User: The target is tRNA adenosine deaminase from Nocardiopsaceae.

Target sequence: MTDLEPSDDDESGDFAAVAYREEELWDVYCLPEALSQDFPGLLHALRQQPSISGAIGLVSVGDDFFLIIRVYGRDDVSVFLSDVTASIDWQVAREVLDYLEINVPDDEDLDQVLPAGDLSILADLGMDEMELGALAGDLDLYPDEVLASISERLGFQQAFQRALDGMG

Starting minibinder: MKIERAKEIAKKVEKYIKSKGIDVFVKVEEKEGEYYLYVGPDEEYAPPFYLDDDEDYPPLYIAFYKGGEKRFFEYNLN

In silico complex, binder last:
Amino acid sequence: MTDLEPSDDDESGDFAAVAYREEELWDVYCLPEALSQDFPGLLHALRQQPSISGAIGLVSVGDDFFLIIRVYGRDDVSVFLSDVTASIDWQVAREVLDYLEINVPDDEDLDQVLPAGDLSILADLGMDEMELGALAGDLDLYPDEVLASISERLGFQQAFQRALDGMG
Amino acid sequence: MKIERAKEIAKKVEKYIKSKGIDVFVKVEEKEGEYYLYVGPDEEYAPPFYLDDDEDYPPLYIAFYKGGEKRFFEYNLN
């Protein structure tokens, strides 16, 4: 009963946050942490939100990957998954790939580390696909650090940090 | 979704939030065949939350400001 590794930092900081902008002010709050593991639930929660300009889901899972989900005007959804290989260990990442209609080959994807989805998902907010791609590919950054950098670039760093601090 | 179901949801949400000690305004509105639940401290400051037409409706995640504080609720319809 003692051969398991001690504390596992991989799950520290798991979260699912919602960011939206009304009248040039950003607001951020966290959804229940369990939604970080529930892609259909994330889509449901984001589609409920009142912002016409689109609600942005910012999801960090373990030290492994992050998701960005955007809902535009209730009708359109865009998704960015930072690392396709996350689907090996995480059902939520497999759910994202299924949503994107990307095949999940058994062993062939084990050798590939690449993002999936819409690399330009934040371009209208000022972060083009080159910037997002560089952040997602930066091996020195954990997923939550990437999302924090995004919040700074887009102008909601304080609201983002307050929402995460409120998780306790 | 039918208007009767939407009104039932509104009553349940209002009762739930009030049970937490928070006075709340809740109203249903239809726009183009879709239903929205307005929830907030009063009618002027009650943002609309979209009600999905799914019969196995997942939880409602509702957030609004009251007294300068962000209030967050998760309400399970089932």

Model: The structures and binding effects here are model predictions, so experiments might show something different.

User: The first trial is Tyr50Lys. The binder's Tyr50, on strand 3, rests against target Arg47 and Gln48 and shares a backbone hydrogen bond with the latter. Would this variant be preferred over the starting parent?

Model: No, the parent is predicted to bind far better. The variant has no reliable placement on the target. Lysine could make the same backbone bond, so lost packing or a positive charge near target Arg47 is the likelier problem.

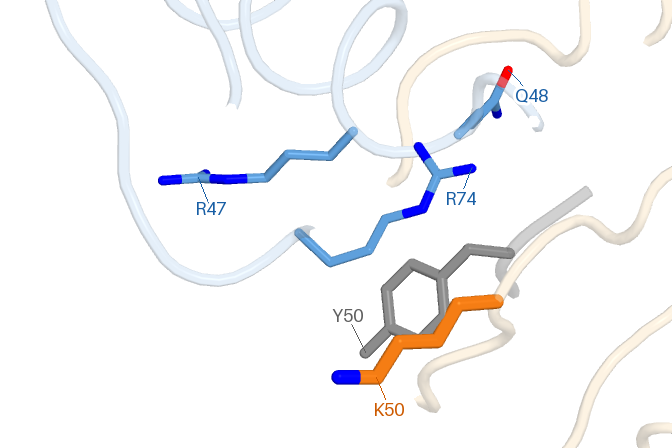
Tyr50Lys overlaid on the parent's pose, with the old side chain gray, the new one orange, and target Arg47, Gln48 and Arg74 blue. These views use one predicted model apiece and draw its polar contacts as dashes; the text follows the consensus of the predictions, so the two can differ.

User: Tyr65Lys replaces a strand 4 residue that touches and hydrogen-bonds to target Asp27. Is it an upgrade or a downgrade?

Model: A large predicted downgrade, with no dependable bound structure. Although lysine complements aspartate's charge, the site may need tyrosine's shape and hydroxyl position.

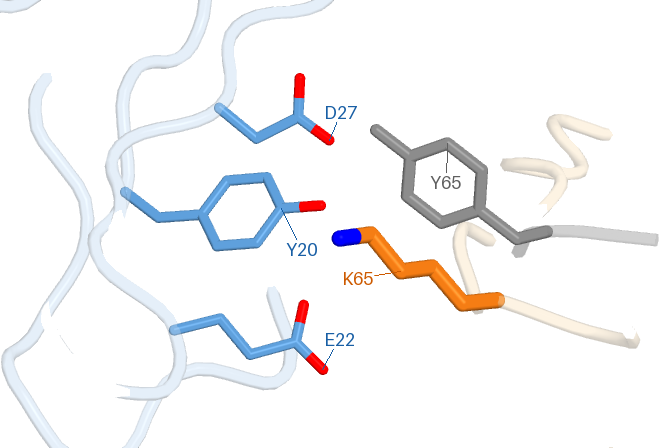
Tyr65Lys with target Tyr20, Glu22 and Asp27.

User: The binder's Ala63, on strand 4, lies against target Tyr29. Is Ala63His worth pursuing?

Model: Yes, it is predicted to bind far better, and it becomes the parent. Histidine contacts target Tyr20 as well as Tyr29 and hydrogen-bonds to Gln49, though binder Lys70 loses its contact with target Tyr29. The ring probably fills spare room while supplying a polar partner.

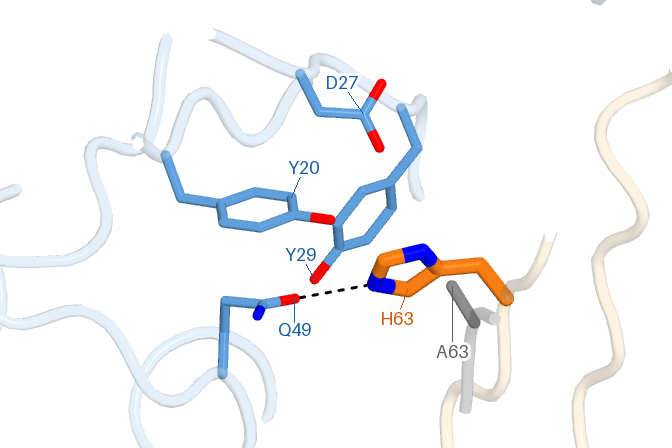
Ala63His with target Tyr20, Asp27, Tyr29 and Gln49.

User: Leu60Ala and His63Tyr come together on strand 4. The leucine only grazes target Gln48, while the histidine makes those new contacts. Is binding predicted to be stronger?

Model: No, it appears far weaker, and no convincing pose emerges. Tyrosine may be too bulky for histidine's place, but removing the leucine could also unsettle the binder.

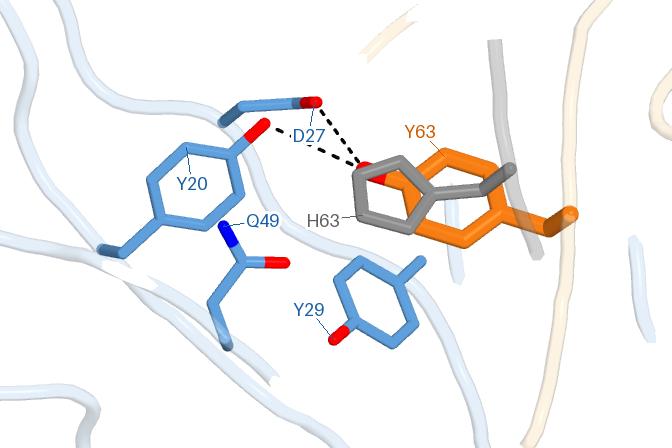
His63Tyr with target Tyr20, Asp27, Tyr29 and Gln49.

User: Tyr57His changes a loop residue with no consistent target contact, and Phe72Val changes a strand 5 ring lying against target Tyr29 and Pro32. Would the pair be preferred?

Model: No, predictions strongly favor the parent. Binder His57 finds no steady partner, and Val72 only brushes target Tyr29 and Cys30, although binder Lys70 regains its Tyr29 contact. Losing the broad ring is a plausible cause, but neither edit is tested alone.

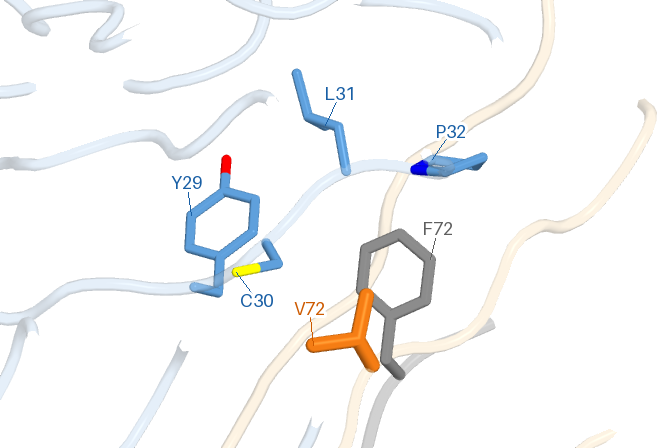
Phe72Val with target Tyr29, Cys30, Leu31 and Pro32.

User: Tyr65His puts a smaller ring where tyrosine bonds to target Asp27. Upgrade or downgrade?

Model: A predicted downgrade. Histidine hardly reaches target Asp27, and the hydrogen bond disappears, presumably because the side chain is too short. Binder Tyr57 picks up target Pro40 and Gly41, and binder Lys70 bonds to the backbone of target Val28, apparently without compensating.

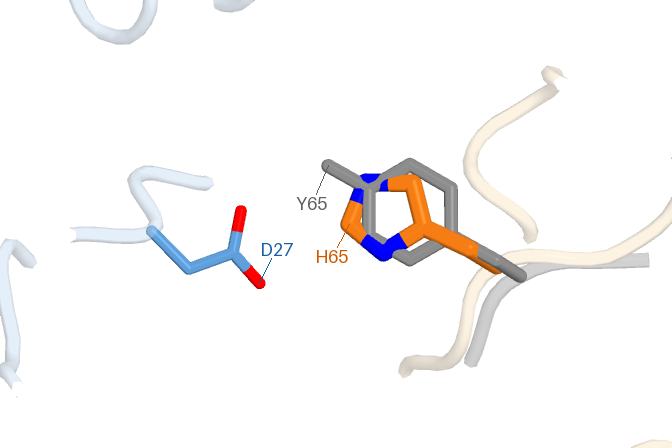
Tyr65His with target Asp27.

User: The binder's loop residue Leu51 just skims target Arg74. Is Leu51Trp worth pursuing?

Model: No, computed binding is much worse. Tryptophan makes no lasting target contact. So small a change in contacts does not explain the loss.

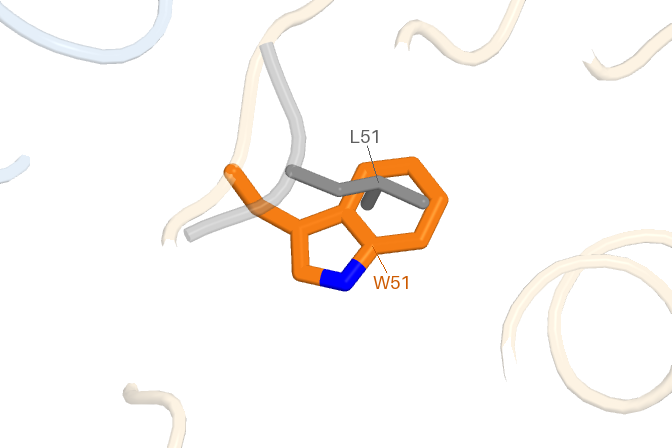
Leu51Trp, with no target residue near enough to draw.

User: On strand 4, binder Tyr61 nestles against target Leu31, Pro32, Leu35 and Ala45, and its backbone bonds to Gln48. Is Tyr61Ile predicted to bind more strongly?

Model: No, it is expected to bind far more weakly. Isoleucine keeps the backbone bond but packs against only target Pro32. This hydrophobic patch seems to need an aromatic ring's reach.

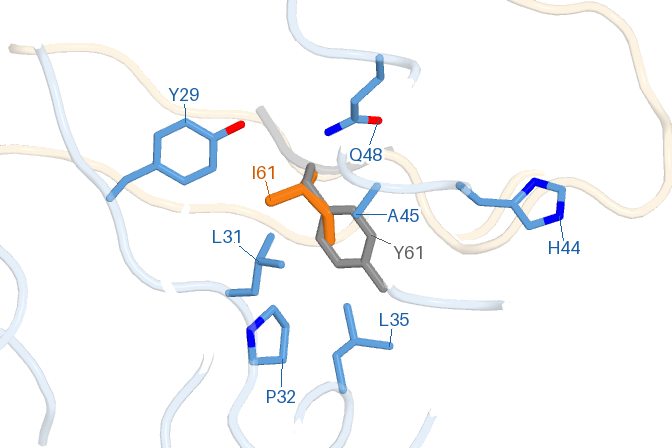
Tyr61Ile with target Leu31, Pro32, Leu35, Ala45 and Gln48.

User: His63Phe swaps the ring that touches target Tyr20 and Tyr29 and bonds to Gln49. Would it be preferred over the parent?

Model: No, the parent's modelled binding is far better. Phenylalanine touches all three residues but cannot form the hydrogen bond, and binder Tyr50 loses its packing against target Gln48. This suggests that histidine's polarity matters beyond simply filling space.

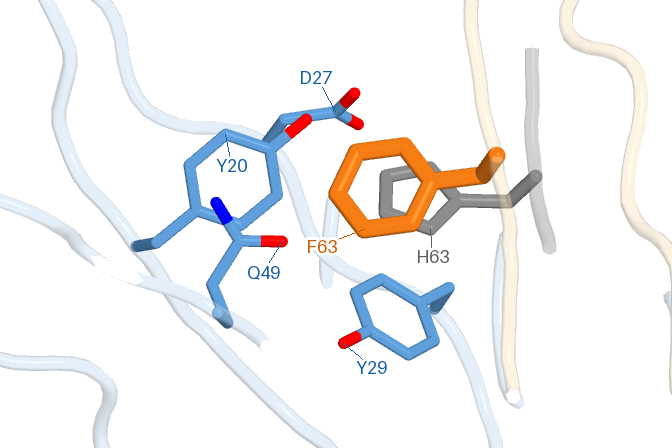
His63Phe with target Tyr20, Asp27, Tyr29 and Gln49.

User: Tyr50Phe and Tyr61Phe each remove a hydroxyl. The first ring lies along target Gln48, Gln49 and Pro50, and the second covers the hydrophobic patch. Upgrade or downgrade?

Model: Neither; it is a predicted sideways move, so the parent stays. Both phenylalanines retain the packing and backbone bonds, and the backbone of binder Pro58 gains a bond to target His44. Both hydroxyls look dispensable.

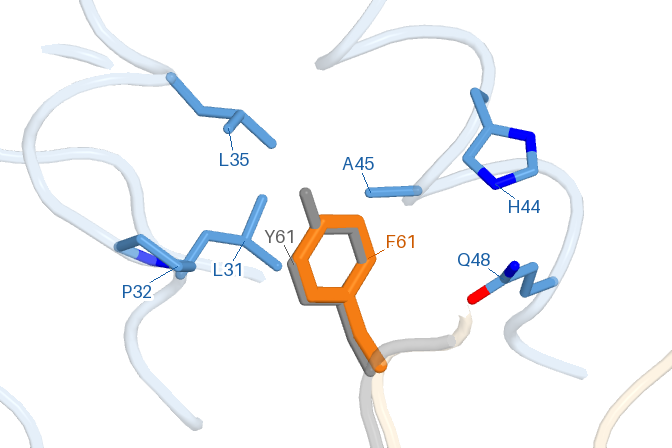
Tyr61Phe with target Leu31, Pro32, Leu35, Ala45 and Gln48.

User: Now Tyr50Phe comes with its strand 3 neighbor Phe49Leu, whose old ring lightly touches target Gln48 and Pro50. Is this pair worth pursuing?

Model: Yes, predicted binding improves, and both edits enter the parent. Binder Leu49 stays peripheral, while Phe50 keeps the tyrosine's contacts and adds target Arg74. Binder Tyr65 loses its packing against target Asp27. These shifts offer no clear explanation, and neither edit can take sole credit.

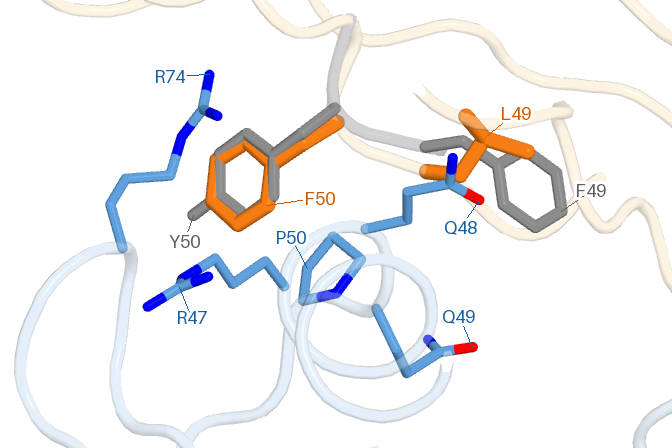
Tyr50Phe and Phe49Leu with target Arg47, Gln48, Gln49, Pro50 and Arg74.

User: Tyr61Gly and His63Asn replace the ring on the hydrophobic patch and the ring bonded to target Gln49. Is stronger binding predicted?

Model: No, it appears far weaker, with no trustworthy pose. Glycine has no side chain and can destabilize a strand, while asparagine offers less packing surface. Either could contribute.

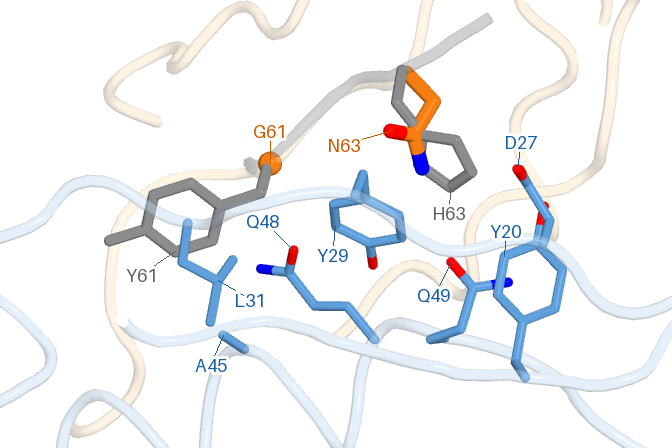
Tyr61Gly and His63Asn overlaid on the parent's pose, with target Tyr20, Tyr29, Leu31, Ala45 and Gln49.

User: Binder Tyr36, on strand 2, touches target Pro50, and binder Leu51 grazes target Arg74. Would Tyr36Trp with Leu51Tyr be preferred?

Model: No, the parent is predicted to bind far better. The variant cannot be placed with confidence. Together with Leu51Trp, this hints that position 51 tolerates large rings poorly, though Tyr36Trp could be responsible here.

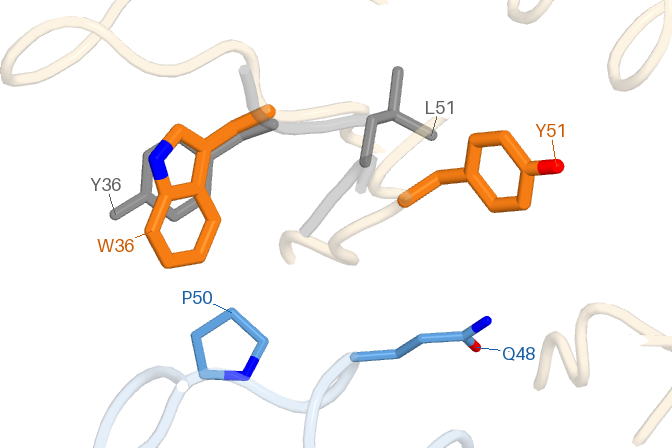
Tyr36Trp and Leu51Tyr overlaid on the parent's pose, with target Gln48 and Pro50.

User: Phe50Ile replaces the ring against target Gln48, Gln49, Pro50 and Arg74, while Tyr57Leu changes a loop residue lacking a steady partner. Upgrade or downgrade?

Model: Neither; computed binding is about the same, and the parent stays. Isoleucine keeps the backbone bond and packs against target Gln48 and Pro50, while leucine remains unengaged. Binder Glu34 loses its salt bridge to target Arg74. Position 50 apparently accepts a nonaromatic hydrophobic side chain.

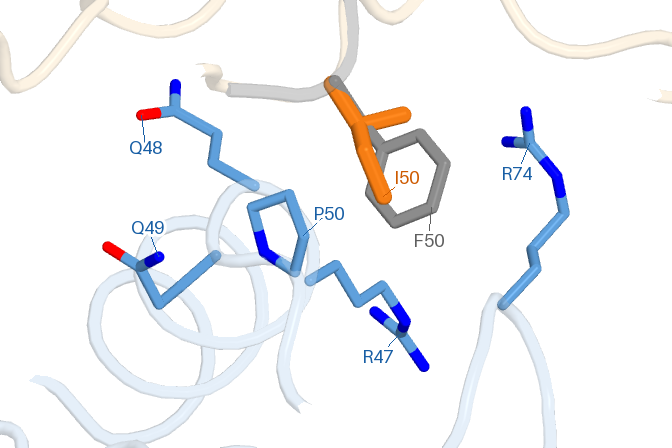
Phe50Ile with target Arg47, Gln48, Gln49, Pro50 and Arg74.

User: The binder's loop residue Asp52 forms a salt bridge with target Arg74, and its strand 4 Pro59 bonds through the backbone to target Gln48. Is Asp52Tyr with Pro59Tyr worth pursuing?

Model: Yes, it is predicted to bind better, and both edits are kept. Binder Tyr52 lies against target His44, Arg47 and Arg74 and hydrogen-bonds to the histidine's backbone and side chain. The backbone of binder Tyr59 bonds to target His44 and Gln48. Binder Tyr57 now bonds to target Asp38 and touches Pro40, while binder Pro58 loses its packing on target His44. Broader contact with this helix may outweigh the lost salt bridge, though the edits' effects cannot be separated.

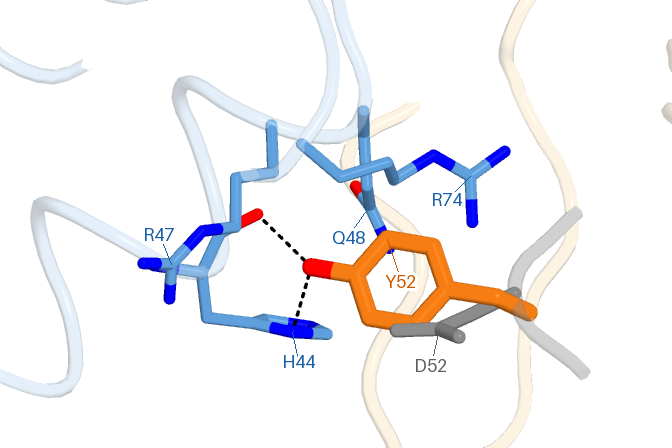
Asp52Tyr with target His44, Arg47, Gln48 and Arg74.

User: Which design is best overall?

Model: The one carrying Phe49Leu, Tyr50Phe, Asp52Tyr, Pro59Tyr and Ala63His. Its interface is confidently modelled, and it is predicted to bind far better than the start.

Final sequence: MKIERAKEIAKKVEKYIKSKGIDVFVKVEEKEGEYYLYVGPDEEYAPPLFLYDDEDYPYLYIHFYKGGEKRFFEYNLN

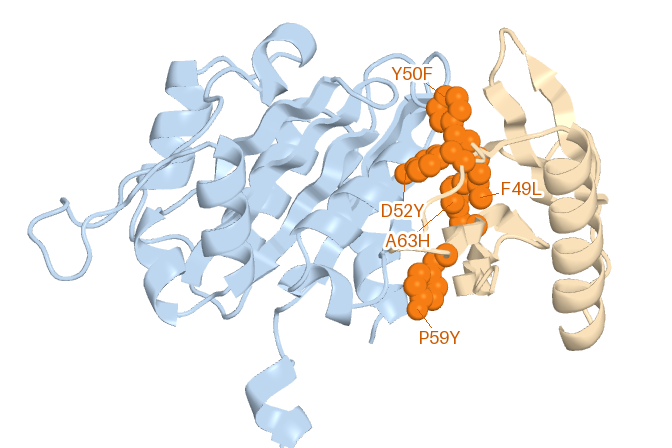
The final complex, with the target pale blue, the binder pale orange, and side chains that differ from the start as orange spheres.

User: What does this target want from a binder?

Model: The predictions favor an interface centered on binder strand 4. They prefer tyrosine or phenylalanine at 61 to cover target Leu31, Pro32, Leu35 and Ala45, histidine at 63 to meet target Tyr20 and Tyr29 while bonding to Gln49, and tyrosine at 65 to reach target Asp27. Alongside, they favor a hydrophobic residue at 50, its backbone paired with target Gln48. Evidence from paired edits also supports binder Phe72 and tyrosines at 52 and 59.

They disfavor lysine at 50 or 65, histidine at 65, loss of the ring at 61, a nonpolar ring at 63, and bulky aromatics at 51.